A phenylalanine on a loop, just past a helix rich in arginine and glutamate, marks this site on an HTH cro/C1-type domain-containing protein from Actinomycetota. The binder is an antibody Fv. All structures and binding outcomes here are computed, and none is measured experimentally.

Target: MLTDVKIDGVKVRTAREENFFSQRELADKAGINHNTVWRIEGGDSIEVHPRTIRKLAEALSVDPASLTPGQ

Starting design: VH: QVQLVQSGAEVKKPGSSVKVSCKASGGSFSTNVIGWVRQAPGQGLEWVGSVNTKNGLTNYARKFQGRVTITADKSSNIAYMELTSLRFEDTAVYYCARRISPSDLRGYRISPRNLLVWGQGTTVTVSS VL: QSALTQPPSASGSPGQSVTISCTGTYNDVGGYKYVSWYQQHAGKVPKLMIFEYSKRPSGVPDRFSGSKSGNTASLTVSGLQAEDEADYYCSSLNDDTPAPVFGGGTKLTVL

Predicted complex (target, then binder):
């Protein structure tokens, strides 16, 4: 069974800003709740379901690994 | 040691268009966003628009939507800003600037030469 | 067009401190994490001095500091020197557009 994994809210914010999305636009495009994006970028939701990372990466046109801590 | 070098000064008539270039020198755009900012004589800084150099997405100030087109050519490392239907109030110095999001800046080092490098500016004068 | 309000001028003597304010709304400053300050000497290109309210890029002296309270961001220049005479602009990046806006600028004079 999948467990929650760490997400890097700073990397999410960076990719979002480089795509010129608002937080709400990103949430809508990724099909996730606006509060989830807000919490991720603020550091409140540092562990998320792997599906959330995939949805964000698809919406941002980036590799999912690029949104996780580390290199 | 990447520098942004802009095209030379332009004198234009009202109603015409201008296209300003911005070339990365000493390296490539390899980074993310080129922004355009203008400054009319004796006035402050005003954001015109930006382009993501990897995917070509643009974001324009509402004031310029419909009159501005910003593009980037990765193969030549040149970004362009074209402004049409020129008016006297478009007289300004137009700067390009390379911008990297500061998203990982908490508790880390930044190189000053990689954070928001500005071109030398291009004077555009609209005169009849 | 500026949504950010700065005083048009400020002044101080060498060695003193000067604070320049940048006032917006909750959507410009109060709720935003990305207020930046730029220095521009006459005839020169702008230079980034402060980002994210209070962080300094490498190479910017620590006598330049920034802070925020409510809907107002502040740039403080301590130990004022003649070369600090310049125009100073605040800028914000709100999460709704995400697009920069600039304040109207403050001309700092060193007496």
């Amino acid at each position: 069974m999948l467990t929650d994994v760490k997400i890097d809210g700073v990397k999410v914010r960076t990719a979002r800003e480089e795509n010129f999305f608002s937080q709400r636009e990103l949430a809508d495009k990724a099909g996730i709740n606006h509060n989830t994006v807000w919490r991720i970028e603020g550091g409140d939701s540092i562990e998320v379901h792997p599906r959330t990372i995939r949805k964000l990466a698809e919406a941002l046109s980036v590799d999912p690994a690029s949104l996780t801590p580390g290199q | 040691q990447v520098q942004l070098v802009q095209s030379g000064a332009e004198v234009k008539k009202p109603g015409s268009s201008v296209k300003v270039s911005c070339k990365a020198s000493g390296g490539s755009f390899s980074t993310n966003v080129i922004g355009w900012v203008r400054q009319a004589p004796g006035q402050g800084l005003e954001w015109v628009g930006s382009v993501n150099t990897k995917n070509g997405l643009t974001n324009y100030a509402r004031k310029f939507q419909g009159r501005v087109t910003i593009t980037a050519d990765k193969s030549s490392n040149i970004a362009y800003m074209e402004l049409t239907s020129l008016r006297f109030e478009d007289t300004a110095v137009y700067y390009c600037a390379r911008r990297i999001s500061p998203s990982d800046l908490r508790g880390y080092r930044i190189s000053p030469r990689n954070l928001l490098v500005w071109g030398q500016g291009t004077t555009v004068t609209v005169s009849s | 067009q500026s949504a950010l309000t700065q005083p048009p001028s400020a002044s101080g003597s060498p060695g003193q401190s000067v604070t320049i304010s940048c006032t917006g709304t909750y959507n410009d400053v109060g709720g935003y994490k990305y207020v930046s300050w730029y220095q521009q000497h006459a005839g020169k290109v702008p230079k980034l001095m402060i980002f994210e309210y209070s962080k300094r890029p490498s190479g910017v002296p620590d006598r330049f500091s920034g802070s925020k309270s409510g809907n107002t961001a502040s740039l403080t220049v301590s130990g004022l020197q003649a070369e600090d005479e310049a125009d100073y602009y605040c800028s914000s990046l709100n999460d709704d557009t995400p697009a920069p806006v600039f304040g109207g600028g403050t001309k700092l004079t060193v007496l």

Binder residues are labelled heavy or light and numbered sequentially along each chain; unlabelled residues belong to the target. Each variant is built on and compared with the current lead, initially the starting design.

## Variant 1

Is heavy N52H likely to hurt the interaction?

Prediction: Yes, severely. Heavy Asn52, in CDR-H2, hydrogen-bonds to the Glu18 backbone and rests against Phe20. With histidine, no reliable binding pose emerges. The larger ring may not fit where the small amide reaches the backbone.

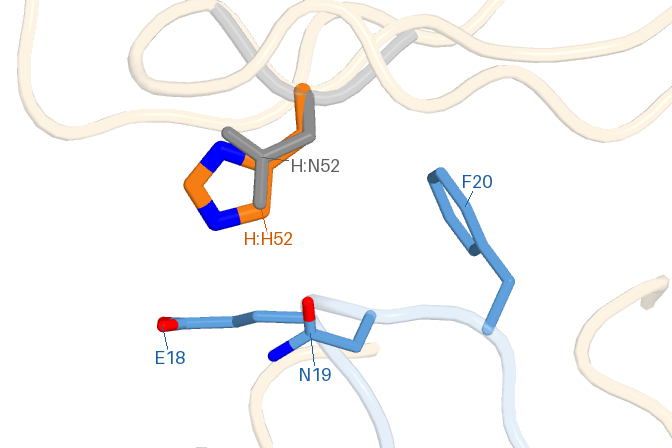
Heavy N52H overlaid on the lead's pose near Glu18, Asn19 and Phe20, with the old side chain gray, the new orange and the target blue. Here and below, any dashes link polar atoms that lie close in one sampled model; the text counts only contacts that most of the models share.

## Variant 2

Should heavy N55Y, heavy L57F and light E52Q go into affinity maturation?

Prediction: No; together they seem to undermine binding badly. In CDR-H2, heavy Asn55 hydrogen-bonds to Asn19, and heavy Leu57 lies against Asn19 and Phe20. Light Glu52 has no lasting contact. The variant cannot be placed confidently, perhaps because the new rings crowd the target loop.

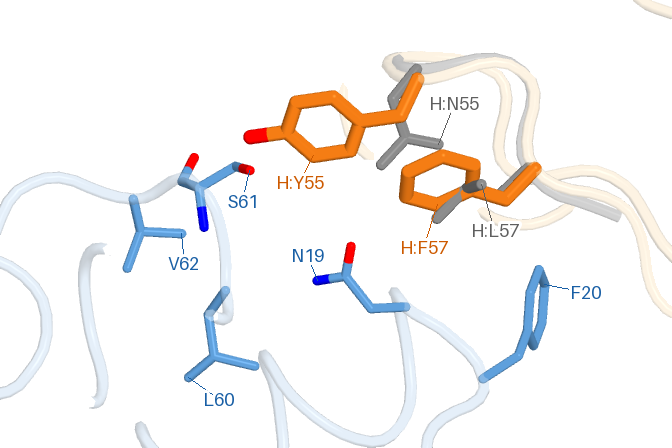
Heavy N55Y and L57F overlaid on the lead's pose near Asn19, Phe20 and Ser61.

## Variant 3

Does light P98Y favor or disfavor binding?

Prediction: It does neither, and is not kept. Light Pro98, in CDR-L3, touches Phe20 and Phe21. Tyrosine preserves these contacts, reaches Glu17 and hydrogen-bonds to Arg16. The added contacts bring no clear gain, for reasons the structure leaves open.

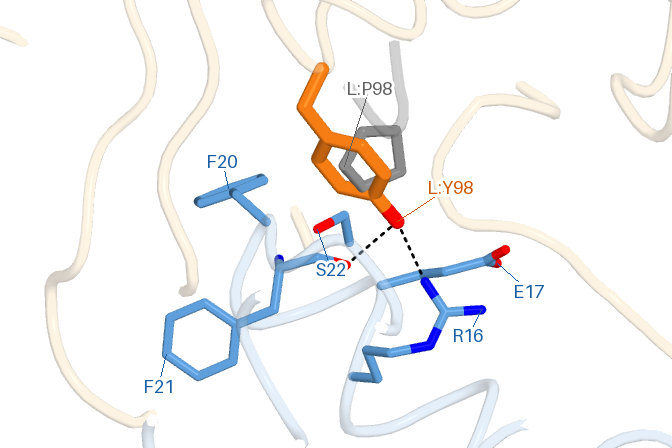
Light P98Y with Arg16, Glu17, Phe20 and Phe21.

## Variant 4

What would you anticipate for binding from light P100L?

Prediction: A decline. Light Pro100 makes no stable target contact, yet leucine leaves the pose uncertain. Proline restricts the backbone, so it may help shape CDR-L3.

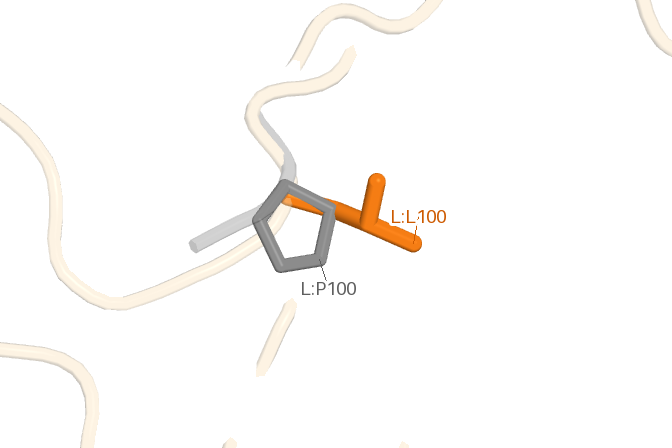
Light P100L overlaid on the lead's pose, with no target residue near enough to draw.

## Variant 5

Are heavy N32D, heavy N52S and light Y34L likely to harm binding?

Prediction: Yes, greatly. The original residues all form hydrogen bonds: heavy Asn32 to Glu18, heavy Asn52 to its backbone, and light Tyr34 to Arg13. No dependable pose remains. Aspartate may repel Glu18, serine may fall short, and leucine lacks tyrosine's hydroxyl, but these effects cannot be separated.

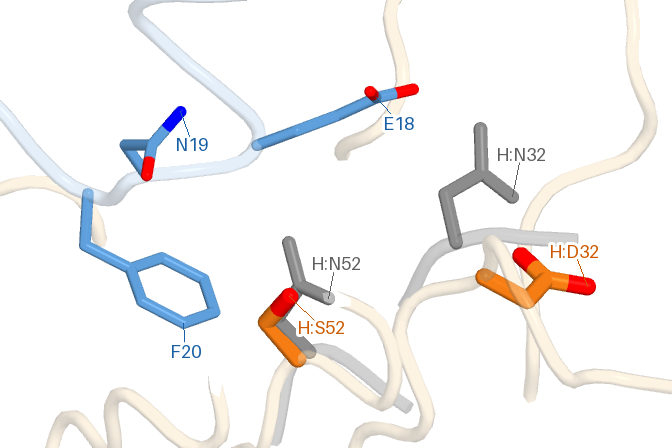
Heavy N32D and N52S overlaid on the lead's pose near Glu18, Asn19 and Phe20.

## Variant 6

Do heavy V51S, heavy N59D and light P98E belong in the maturation round?

Prediction: No; they appear to weaken binding sharply. Heavy Val51 grazes Phe20, while heavy Asn59 and light Pro98 sit against it. The variant has no trustworthy pose. Placing carboxylates around an aromatic patch plausibly costs them favorable contact with water.

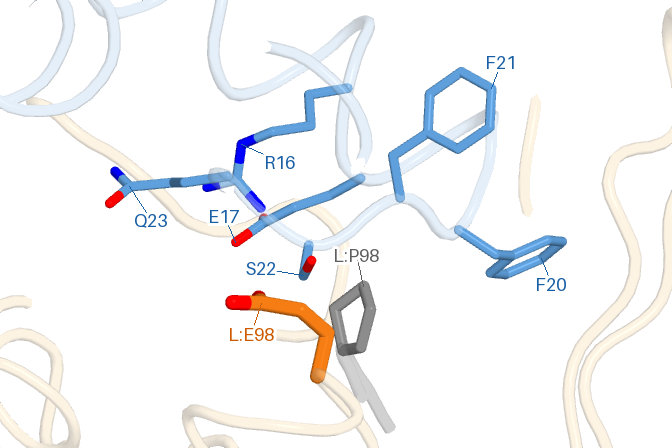
Light P98E with Glu17, Phe20 and Phe21.

## Variant 7

Is light D95E favorable or unfavorable for binding?

Prediction: Favorable, and this variant becomes the current lead. Glutamate keeps the salt bridge that light Asp95 makes from CDR-L3 to Arg16, although it lies near the similarly charged Glu17. Heavy Ser111 also gains a hydrogen bond to Arg13. The longer side chain may let the binder settle more comfortably.

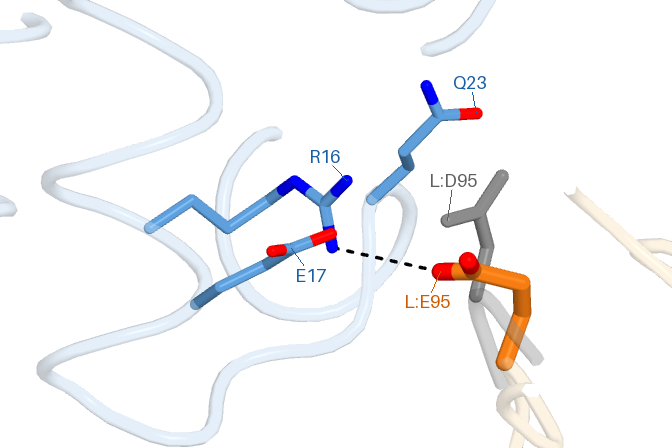
Light D95E with Arg16, Glu17 and Gln23.

## Variant 8

If you tried heavy S30G, heavy P112F and light L93F, what would happen to binding?

Prediction: It declines. Heavy Ser30's faint contact with Glu18 disappears. Heavy Pro112 rests on Thr14, whereas phenylalanine only brushes Glu17, and light Leu93's contact with Glu17 is lost. Light Tyr34 also loses its bond to Arg13, and light Pro98 its packing with Phe20, suggesting that the bulky rings disturb the wider fit.

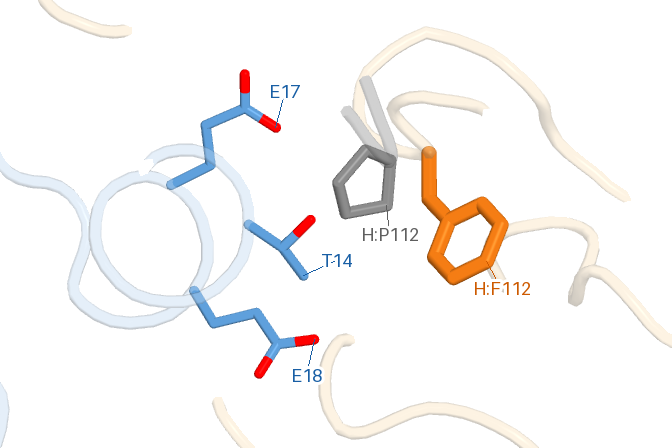
Heavy P112F with Thr14, Glu17 and Glu18.

## Variant 9

Would heavy N59I hurt the interaction?

Prediction: Yes, it likely does. Both asparagine and isoleucine contact Phe20, but the salt bridge from light Glu95 to Arg16 disappears. The branched side chain may nudge the partners, so extra hydrophobicity beside Phe20 need not help.

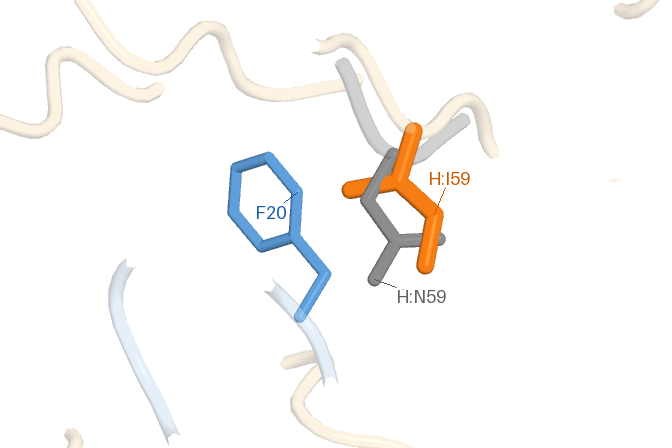
Heavy N59I with Phe20.

## Variant 10

Should heavy G107R be taken into maturation?

Prediction: No; it seems to damage binding severely. Heavy Gly107 has no persistent target contact, and arginine yields no convincing pose. Contacts do not explain this; CDR-H3 may need glycine's small size or backbone freedom.

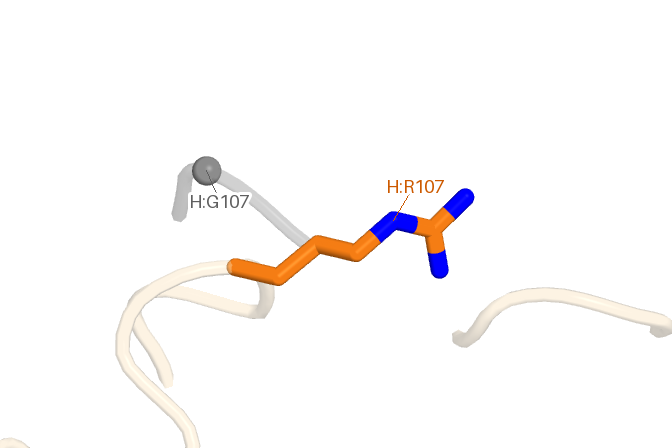
Heavy G107R overlaid on the lead's pose, with no target residue in range.

## Variant 11

Do heavy T31A, N32S and T58I favor or disfavor binding?

Prediction: They strongly disfavor it. In the current lead, heavy Thr31 and the backbone of heavy Asn32 hydrogen-bond to Glu18. The variant docks differently, with both replacements merely skimming Phe20, while heavy position 58 loses its faint touch on that ring. Losing the CDR-H1 bonds may contribute.

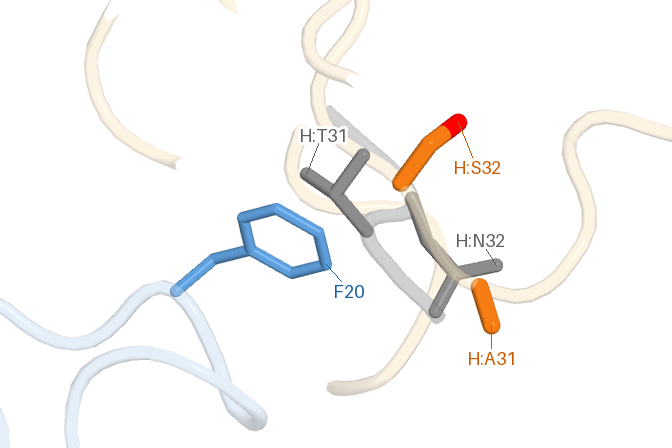
Heavy T31A and N32S near Phe20, with the old binder overlaid on the new pose.

## Variant 12

What binding outcome would you expect from heavy T31S, R109K and R113Q?

Prediction: Essentially no change, so the current lead stays. Heavy Thr31's bond to Glu18 goes, as do heavy Arg109's salt bridge to Asp8 and contact with Val10, and heavy Arg113's packing against Glu17. Heavy Ser111 releases Arg13, while light Pro98 reaches Ser22. The lost contacts seem dispensable or compensated.

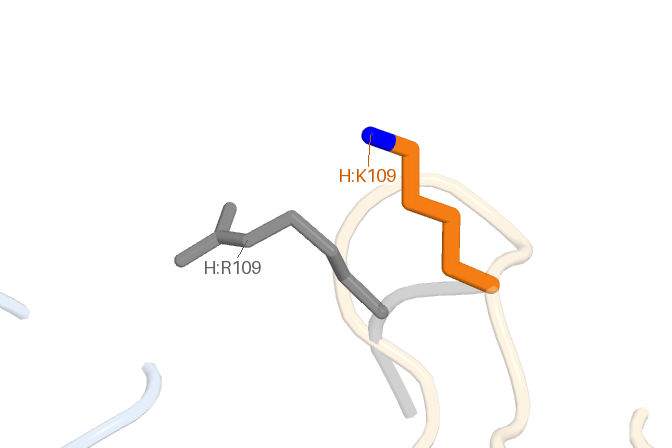
Heavy R109K, with the old binder overlaid on the new pose and no target residue in range.

## Variant 13

Are heavy I110D, heavy R113N and light E95H likely to impair binding?

Prediction: Yes, badly. Histidine gives up light Glu95's salt bridge to Arg16, and asparagine loses heavy Arg113's contact with Glu17. The pose shifts, separating heavy Arg109 from Asp8 and breaking heavy Ser111's bond to Arg13. Heavy position 110, previously peripheral, gains a backbone hydrogen bond to Arg13, and heavy Arg99 pairs with Glu17, but apparently these cannot compensate.

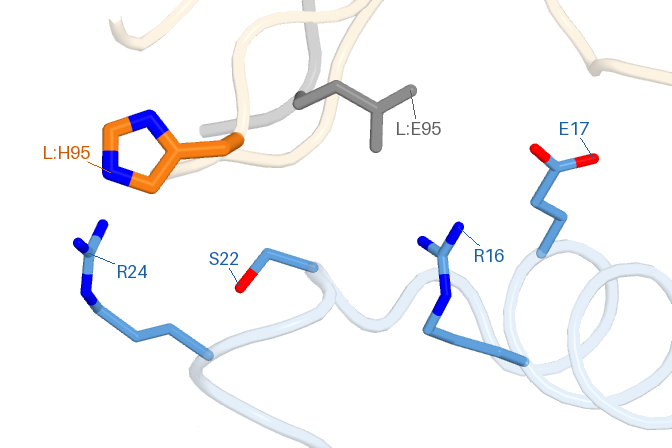
Light E95H with Arg16, Glu17, Ser22 and Arg24.

## Variant 14

Should light P98I go into affinity maturation?

Prediction: Yes; it seems to boost binding, and joins the current lead. Isoleucine retains proline's contacts with Phe20 and Phe21 and adds Glu17 and Ser22, although heavy Asn52 stops packing against Phe20 and light Glu95 loses its salt bridge. Since tyrosine gives no gain here, a compact aliphatic shape may suit this patch best.

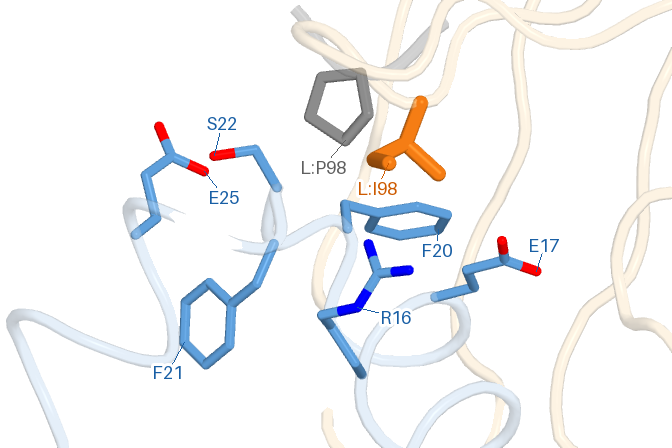
Light P98I with Glu17, Phe20, Phe21 and Ser22.

## Variant 15

Do heavy R113F, heavy L116G and light G30M favor or disfavor binding?

Prediction: They favor it, and all are kept. In the current lead, heavy Arg113 pairs with Glu17 but sits near the positive Arg13. Phenylalanine instead lies against Glu17 and Phe20. Heavy Asn52 regains Phe20, heavy Ser111 bonds to Glu17, heavy Arg109 trades Asp8 for Thr14, and heavy Asn32 leaves Glu18. Aromatic packing and reduced repulsion are plausible causes, though the other edits, which make no stable target contact, could act indirectly.

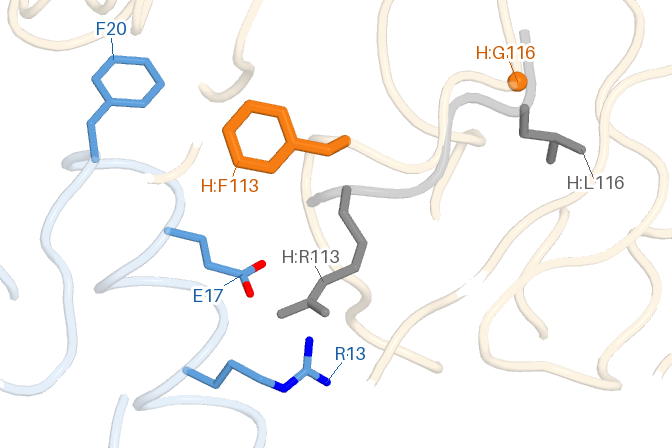
Heavy R113F and L116G with Arg13, Glu17 and Phe20.

## What the target wants

Variant 15 is the best design overall, carrying heavy R113F and L116G with light G30M, D95E and P98I. It is predicted to bind far better than the start, with a confidently modelled interface.

Final design: VH: QVQLVQSGAEVKKPGSSVKVSCKASGGSFSTNVIGWVRQAPGQGLEWVGSVNTKNGLTNYARKFQGRVTITADKSSNIAYMELTSLRFEDTAVYYCARRISPSDLRGYRISPFNLGVWGQGTTVTVSS VL: QSALTQPPSASGSPGQSVTISCTGTYNDVMGYKYVSWYQQHAGKVPKLMIFEYSKRPSGVPDRFSGSKSGNTASLTVSGLQAEDEADYYCSSLNEDTIAPVFGGGTKLTVL

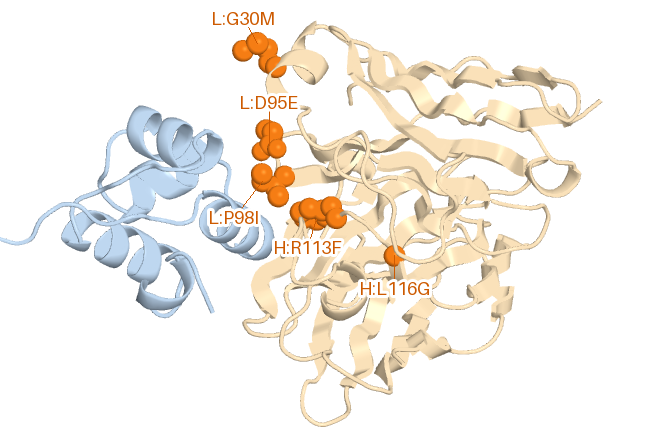
The final complex, with the target pale blue, the binder pale orange and side chains that differ from the start as orange spheres.

The predictions favor enclosing Phe20 with nonpolar side chains at heavy 33, 57 and 113 and light 98, where isoleucine also covers Phe21. Alongside, they favor small polar residues: heavy Ser50 and Asn59 against the ring, heavy Asn52 bonding to the Glu18 backbone, and heavy Asn55 to Asn19.

Along the helix, they favor complementary partners. In the final model, light Glu95 again pairs with Arg16, light Tyr34 and Glu52 hold Arg13, heavy Arg99 and Arg109 pair with Glu18, and heavy Ser111 bonds to Glu17.

They disfavor bulkier replacements at the CDR-H2 contacts and, on evidence from combined edits only, acids around Phe20. They also favor keeping heavy Gly107 and light Pro100, which may shape the binding loops without holding the target themselves.